Darcynin 1 presents a chemically mixed site: a helix rich in small, nonpolar residues, dotted with acidic groups, lies beside a strand bearing arginines. A binder, here a nanobody, has to cover the nonpolar surface while accommodating the charges around it.

Target sequence: MTQTPARPPQTTGPAPVPLTVFLLLRARPSWLALDRSAREALAGPALAEAFGARGIRLRHFDAEAFHGRVSDIAMAEVDGPLAWHCAMERLRDSPLLARDHFEVVDILPAIEDGFRLYEAAAATLPQT

Starting nanobody: QVQLVESGGGMVQPGGSLRLSCAASGFSLSDGGMSWVRRAPGKGPEWVSTINSDGKYKYYADSVKGRFTISRDNAKNTLYLQMNSLKPEDTALYYCARFGKDEDTKWWQLYWGQGTQVTVSS

Predicted structure:
């Protein structure tokens, strides 16, 4: 990698450091009873409402073949913890959670390559 | 290149009707579900209606149920919203929307057009 650190952690950046959140979900029997068409009709509006705001994007992974409790992983990139809080509030109000189609197994926030930010901050410290 | 173009808006008296259209290009409507969303002056976006990819399931917000009908014409790649018994509170900018996956990057994101204005007033 030939990349330099994106920015020191300062008050003058044009954008906050993105937060990556892995939302671990378990599909409930009420979801599994739906056909594909019904799932699409429920999930599309719910995900658009929760994650369609500017500065949020989502990837989805199937995990049911690999994990005993987790069936789905949503990887969200958000502008910070407030954006995640608001997205999660909207998701809790959606049919996906409010009608018990999925349960939240875990929420794992992380900073992609956070060591680069640490190294940028450390570069401002005296060496001698 | 995904593009959605709404049309059919206008000014109408209370109790009137309008039919909105949404022309899709760069993807087939049969590939996924579609929604209508509206934004009234000074308010946030409000979901109106959703139709799934094969048209088997149609859903409506309580505020429009019985008055609005969502439909699709896959041969014309066009989504419709028939709006009857219009009320002043239906005044808004109406968008068709798709929450879809970019197959190159695998990111899901919202697509919508510029909207079409519906104004219901005496």
């Amino acid at each position: 990698m030939t990349q330099t650190p994106a920015r020191p952690p300062q008050t003058t950046g044009p954008a906050p450091v993105p937060l990556t959140v892995f939302l671990l979900l378990r599909a409930r029997p009420s979801w599994l009873a739906l056909d594909r068409s019904a799932r699409e009709a429920l999930a599309g509006p719910a995900l658009a409402e929760a994650f369609g705001a500017r500065g949020i994007r989502l990837r989805h992974f199937d995990a049911e073949a690999f994990h005993g409790r987790v069936s789905d992983i949503a990887m969200a990139e958000v502008d910070g913890p407030l954006a995640w809080h608001c997205a999660m509030e909207r998701l809790r109000d959606s049919p996906l959670l409010a009608r018990d189609h999925f349960e939240v197994v875990d929420i794992l926030p992380a900073i992609e390559d956070g060591f680069r930010l640490y190294e940028a901050a450390a570069a401002t410290l005296p060496q001698t | 290149q995904v593009q959605l173009v709404e049309s059919g808006g206008g000014m109408v008296q209370p109790g009137g009707s309008l039919r909105l259209s949404c022309a899709a290009s760069g993807f087939s409507l049969s590939d996924g579900g579609m929604s209508w969303v509206r934004r009234a002056p000074g308010k946030g976006p409000e979901w109106v209606s959703t139709i799934n990819s094969d048209g088997k399931y149609k859903y409506y917000a309580d505020s429009v149920k019985g008055r609005f009908t969502i439909s699709r014409d896959n041969a014309k790649n066009t989504l419709y919203l028939q709006m009857n018994s219009l009320k002043p509170e239906d005044t808004a900018l109406y968008y068709c929307a798709r929450f879809g996956k970019d197959e190159d990057t695998k990111w899901w994101q919202l697509y919508w057009g510029q909207g079409t204005q519906v104004t219901v007033s005496s």

Every structure and binding effect here is computed, not measured. Numbering is sequential along each chain, not by an antibody scheme. Replacements are always in the binder, and each variant is built on the baseline, the best design so far.

The first variant combines p.Gly33Leu, p.Lys106Glu and p.Trp107Gln. In CDR1, the Gly33 backbone hydrogen-bonds to target Glu40; in CDR3, Lys106 touches target Arg59, and Trp107 covers target Arg57, Leu58, Arg59, Met75 and Glu77. The variant's predicted binding greatly underperforms the baseline. No reliable pose emerges, so lost aromatic packing is only a possible cause.

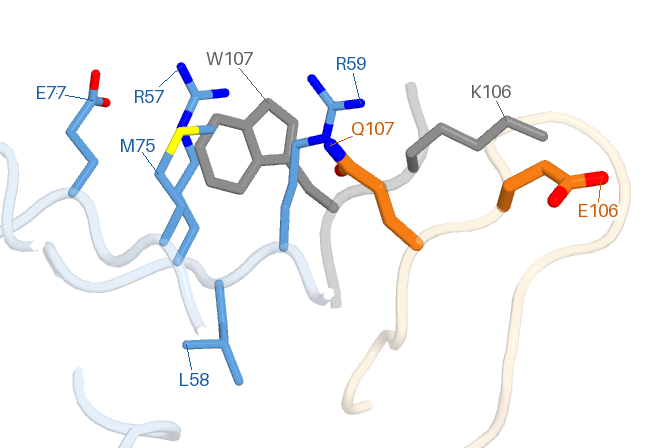
Binder p.Trp107Gln and p.Lys106Glu are overlaid on the earlier pose near target Arg57 to Arg59, with old side chains gray, new ones orange and target residues blue. Only one of the repeated predictions is pictured each time, with dashes for its possible hydrogen bonds; only those that persist from model to model count as bonds in the text.

Next come p.Gly33Asn, p.Ser53His and p.Lys106Asp. Gly33 and CDR2's Ser53 hydrogen-bond to target Glu40, while Lys106 meets target Arg59. Once these are introduced, the predicted interaction weakens sharply. The binder cannot be placed with confidence; histidine may fit poorly where serine's small hydroxyl meets the carboxylate.

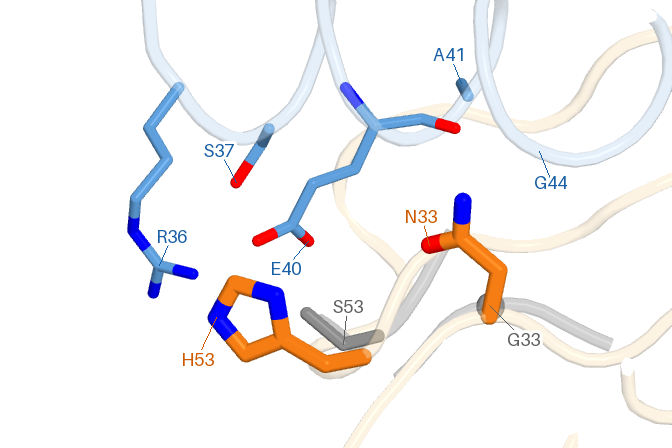
Binder p.Ser53His and p.Gly33Asn appear with target Ser37, Glu40 and Ala41.

Another variant carries p.Asn52Ser, p.Trp107Tyr and p.Trp108Tyr. Asn52 hydrogen-bonds to target Ser37 and touches Ala41, Trp107 covers the strand, and Trp108 pairs backbones with target Leu58. Predicted binding far surpasses that of the starting design, and this becomes the baseline.

Tyr107 keeps the packing and adds a hydrogen bond to target Glu77, Tyr108 preserves the backbone pairing, and Ser52 rests against target Ser37. Binder Thr50, Tyr57 and Tyr59 gain contact with target Ala41, Asp35 and Leu42, respectively. The tyrosine hydroxyl or a better-seated CDR2 could be responsible.

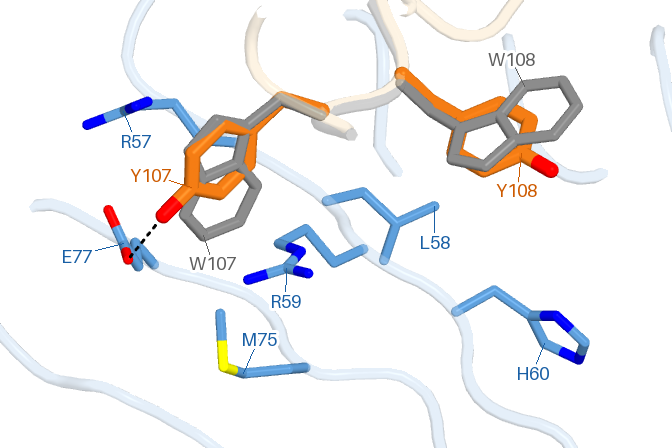
Binder p.Trp107Tyr and p.Trp108Tyr appear with target Arg57 to His60, Met75 and Glu77.

The replacements p.Tyr57Leu, p.Tyr59Arg and p.Tyr107Trp follow. Tyr57 hydrogen-bonds to target Asp35, Tyr59 lies on target Ala41 and Leu42, and Tyr107 bonds to target Glu77. This variant substantially underperforms the baseline in modelled binding. Leu57, Arg59 and Trp107 of the binder still make contact, but those hydrogen bonds vanish, as does binder Lys56's salt bridge to target Asp35. Packing alone probably cannot replace these polar links.

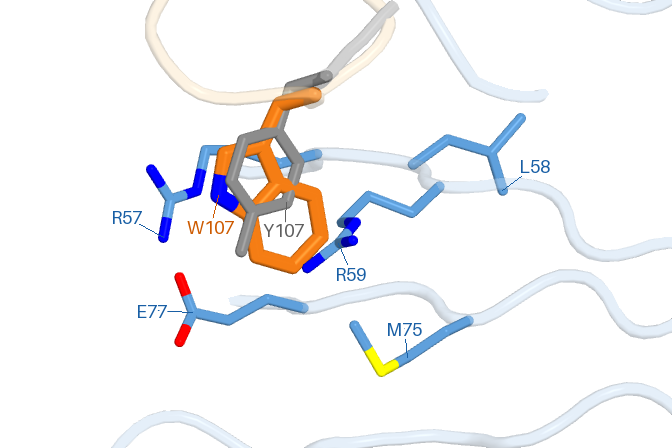
Binder p.Tyr107Trp appears with target Arg57 to Arg59, Met75 and Glu77.

With p.Gly32His, p.Ser53Asp and p.Phe99Glu, every CDR changes. Gly32 grazes target Glu40, Ser53 bonds to it, and Phe99 sits against target Leu47, Ala48, Phe51 and Leu58. Once these are in place, the computed interaction weakens greatly, leaving no dependable pose. Carboxylates are plausibly costly both beside a glutamate and within a nonpolar patch.

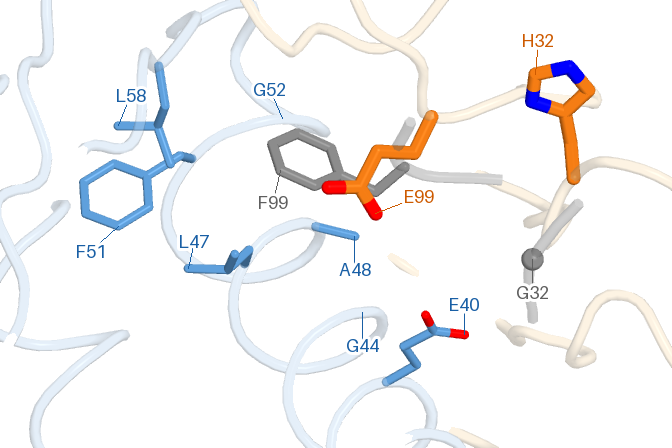
Binder p.Phe99Glu and p.Gly32His appear with target Glu40, Leu47, Phe51 and Leu58.

The next set is p.Thr50Leu, p.Tyr57Gln and p.Tyr107Val. Thr50 touches target Ala41 and Pro45, while the tyrosines reach target Asp35 and Glu77. Expected binding trails far behind that of the baseline. The pose is uncertain, though removing the rings and their hydroxyls may strip support from both ends of the site.

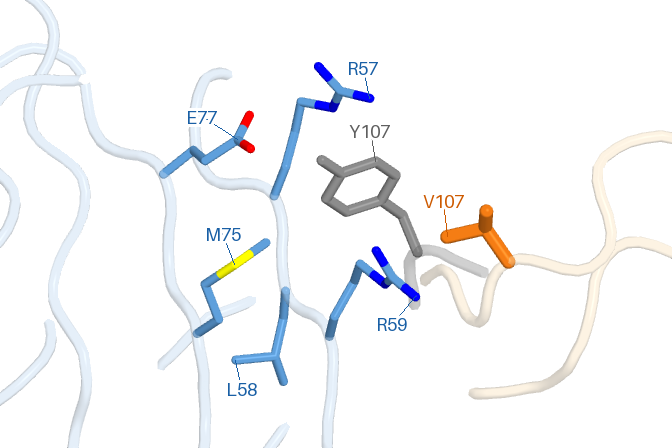
Binder p.Tyr107Val is overlaid on the earlier pose near target Arg57 to Arg59, Met75 and Glu77.

Then come p.Ser52Glu, p.Lys106Tyr and p.Tyr108Ile, at residues touching target Ser37, Arg59 and Leu58, respectively. The variant's predicted binding falls far short of the baseline. Ile108 keeps the backbone pairing, but Glu52 has no stable partner and Tyr106 only brushes the strand. The binder shifts, gaining framework contacts while losing Thr50's packing and Ser53's backbone bond, which suggests that CDR2 is unseated.

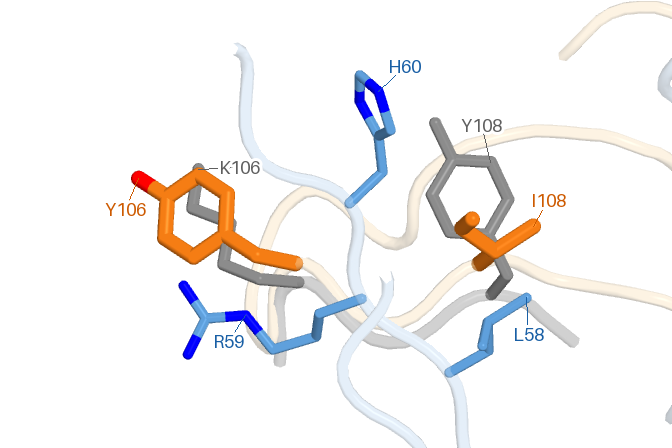
Binder p.Tyr108Ile and p.Lys106Tyr appear with target Leu58, Arg59 and His60.

A further variant joins p.Tyr57Arg, p.Tyr59Leu and p.Tyr108Trp. These tyrosines meet the target around Asp35, Leu42 and Leu58, respectively. Once they are replaced, the modelled interaction weakens. Binder Arg57 forms a salt bridge to target Asp35 while Lys56 loses its own, Leu59 touches only target Ala41, and Trp108 retains the strand contacts. Trading salt bridges probably gains too little to offset the reduced packing.

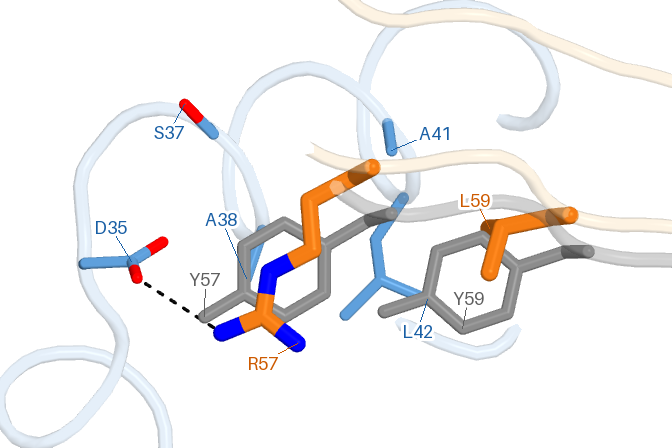
Binder p.Tyr57Arg and p.Tyr59Leu appear with target Asp35, Ala41 and Leu42.

Next are p.Gly32Asp, p.Gly33Asn and p.Tyr107Asp. The glycines skim target Glu40, and Tyr107 spans the target from Arg57 across to Glu77. Predicted binding trails that of the baseline by a wide margin. Asn33 bonds to the backbone of target Glu40, and Asp107 forms a salt bridge to target Arg57 but reaches nothing else. The charge pair seems a poor substitute for broad ring contact.

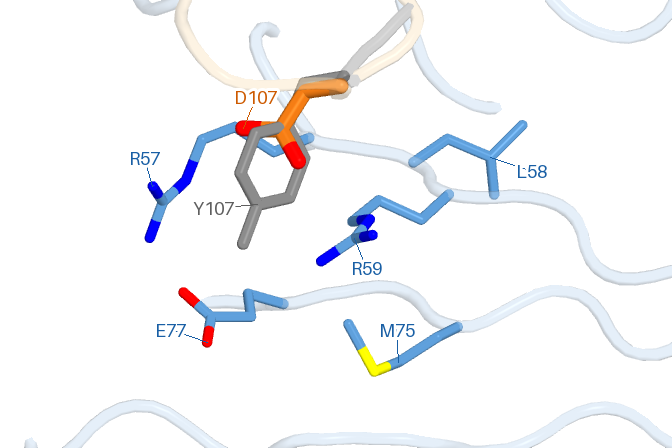
Binder p.Tyr107Asp appears with target Arg57 to Arg59, Met75 and Glu77.

The following variant has p.Asp31Thr, p.Thr50Tyr and p.Asp54Gln. Asp31 grazes target Glu40, Thr50 meets target Ala41 and Pro45, and Asp54 hydrogen-bonds to target Ser37. Its computed binding underperforms the baseline. Tyr50 keeps threonine's partners, but Thr31 and Gln54 make no lasting contact, the pose moves, and Tyr57 leaves target Asp35. Added bulk or the missing aspartate bond may displace CDR2.

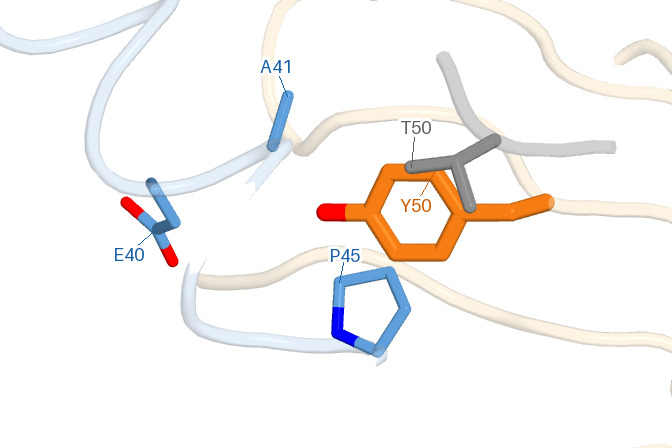
Binder p.Thr50Tyr appears with target Glu40, Ala41 and Pro45.

Another set is p.Ser35Asp, p.Tyr59Lys and p.Phe99Tyr. Ser35 brushes target Pro45, Tyr59 covers target Ala41 and Leu42, and Phe99 occupies the nonpolar patch. With these introduced, the predicted interaction weakens. Binder Asp35 remains peripheral, and Tyr99 exchanges target Phe51 for Gly52. Lys59 approaches target Arg99, and the links to target Asp35 disappear, so repulsion and lost anchoring may both contribute.

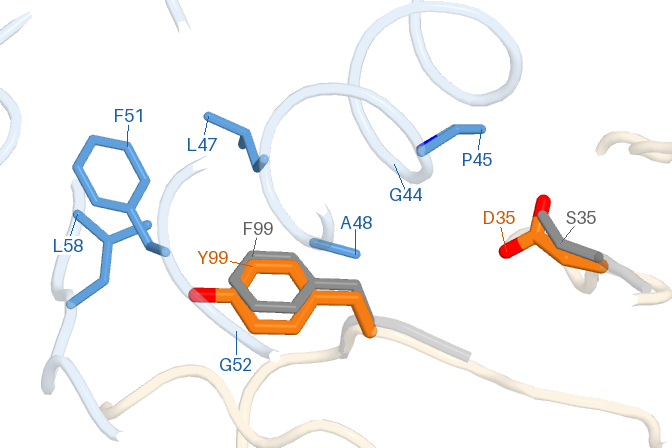
Binder p.Phe99Tyr and p.Ser35Asp appear with target Pro45, Leu47, Phe51 and Gly52.

The replacements p.Ser52His, p.Lys56Arg and p.Phe99Asn alter residues that engage the target's Ser37, Asp35 and nonpolar patch, respectively. Modelled binding lags far behind that of the baseline. No trustworthy pose is available, but a small polar amide would likely cover the patch poorly.

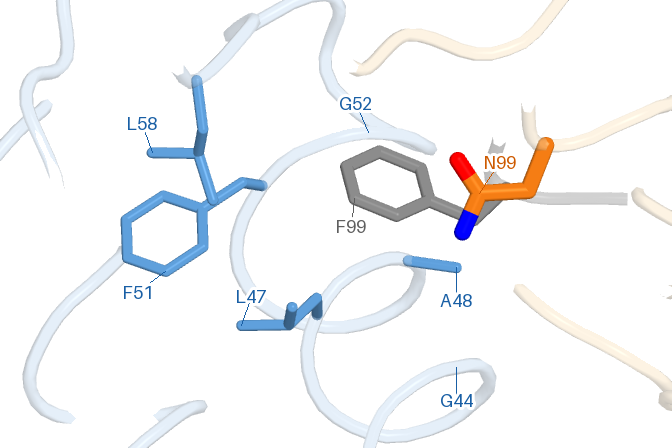
Binder p.Phe99Asn appears with target Leu47, Ala48, Phe51 and Leu58.

Next come p.Ser35Gly, p.Ser53Thr and p.Tyr57Ala. Ser35 skims target Pro45, Ser53 bonds to target Glu40, and Tyr57 covers target Asp35, Ser37 and Ala38. The variant greatly underperforms the baseline in predicted binding. Thr53 preserves serine's bonds, but Gly35 has no steady partner and Ala57 reaches only target Ser37. The pose shifts and Lys56's salt bridge breaks, suggesting that the ring helps position CDR2.

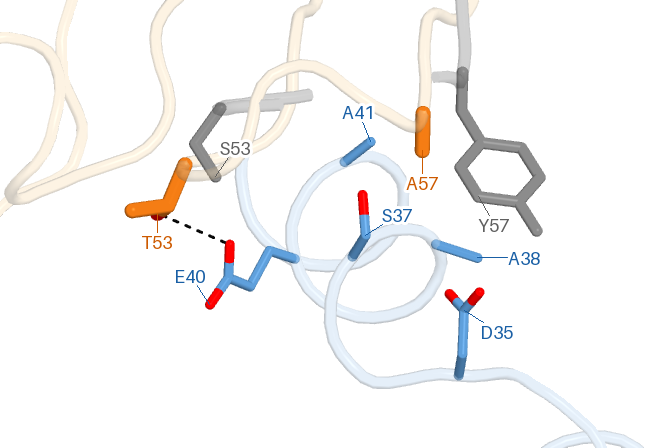
Binder p.Tyr57Ala and p.Ser53Thr appear with target Asp35, Ser37 and Glu40.

In p.Ser53Leu, p.Asp54Asn and p.Tyr107Leu, the outgoing residues hydrogen-bond to target Glu40, Ser37 and Glu77, respectively. Once these are introduced, the interaction is expected to weaken sharply. Asn54 keeps its bond, whereas Leu53 merely touches target Ser37 and Leu107 only target Arg57 and Arg59. A restored backbone bond from Gly33 to target Glu40 apparently cannot compensate.

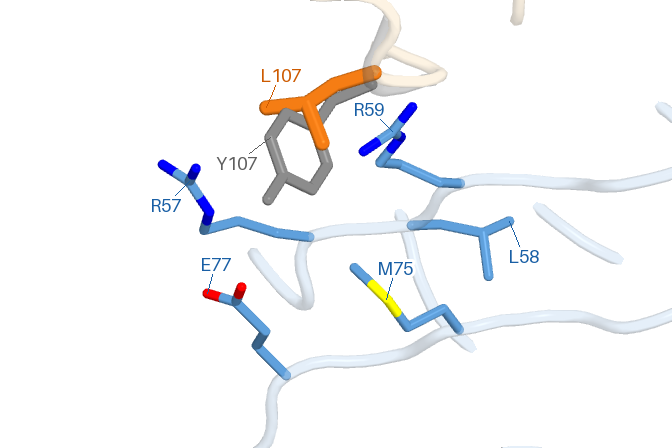
Binder p.Tyr107Leu appears with target Arg57 to Arg59, Met75 and Glu77.

Another variant combines p.Leu29Phe, p.Phe99Trp and p.Lys106Gly. Leu29 has no persistent target contact, Phe99 sits on the nonpolar patch, and Lys106 touches target Arg59. Predicted binding surpasses that of the baseline, and the replacements are kept.

Trp99 retains target Leu47, Ala48 and Leu58, giving up Phe51 for Gly44 and Gly52. Phe29 stays off the interface, and Gly106 only grazes the strand. Binder Gln109 gains target Arg57 and Leu110 gains target Ala48 and Ala53, while Tyr107 and Tyr108 lose some packing. The larger indole may fill space left by the helix's glycines, although its effect is not isolated.

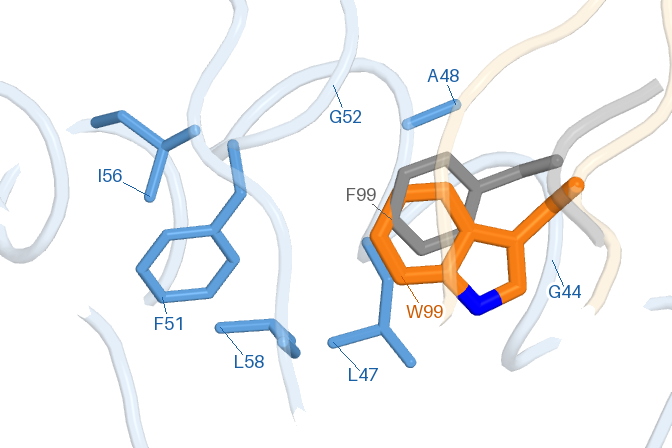
Binder p.Phe99Trp appears with target Gly44, Leu47, Ala48, Gly52 and Leu58.

This is the best design overall, with predicted binding far better than at the start. It carries p.Leu29Phe, p.Asn52Ser, p.Phe99Trp, p.Lys106Gly, p.Trp107Tyr and p.Trp108Tyr.

Final nanobody: QVQLVESGGGMVQPGGSLRLSCAASGFSFSDGGMSWVRRAPGKGPEWVSTISSDGKYKYYADSVKGRFTISRDNAKNTLYLQMNSLKPEDTALYYCARWGKDEDTGYYQLYWGQGTQVTVSS

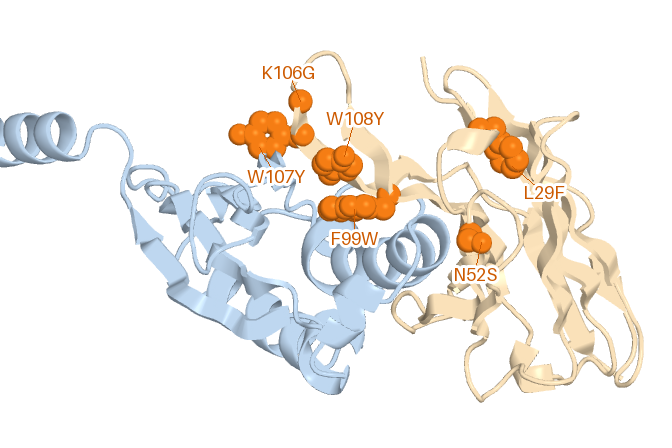
The final complex shows the target in pale blue and the binder in pale orange, with side chains changed from the start as orange spheres.

For this target, the predictions favor aromatic coverage from CDR3: a large, mostly nonpolar ring at binder position 99 between helix and strand, tyrosine at 107 across target Arg57 to Arg59 and Met75, and a backbone at 108 paired with target Leu58. In CDR2 they favor compact residues at 50 and 52, a small hydroxyl at 53 for target Glu40, and a hydrogen-bonding partner at 54 for target Ser37. They also favor Lys56 and Tyr57 together at target Asp35, with Tyr59 over target Ala41.

Because the replacements come in groups, these preferences remain inferences. The predictions argue against acidic or small polar residues at binder position 99, nonaromatic residues at 57, 59 or 107, and bulky ones at 50, 52 or 53. They likewise disfavor gaining a salt bridge at the cost of an aromatic ring's contacts.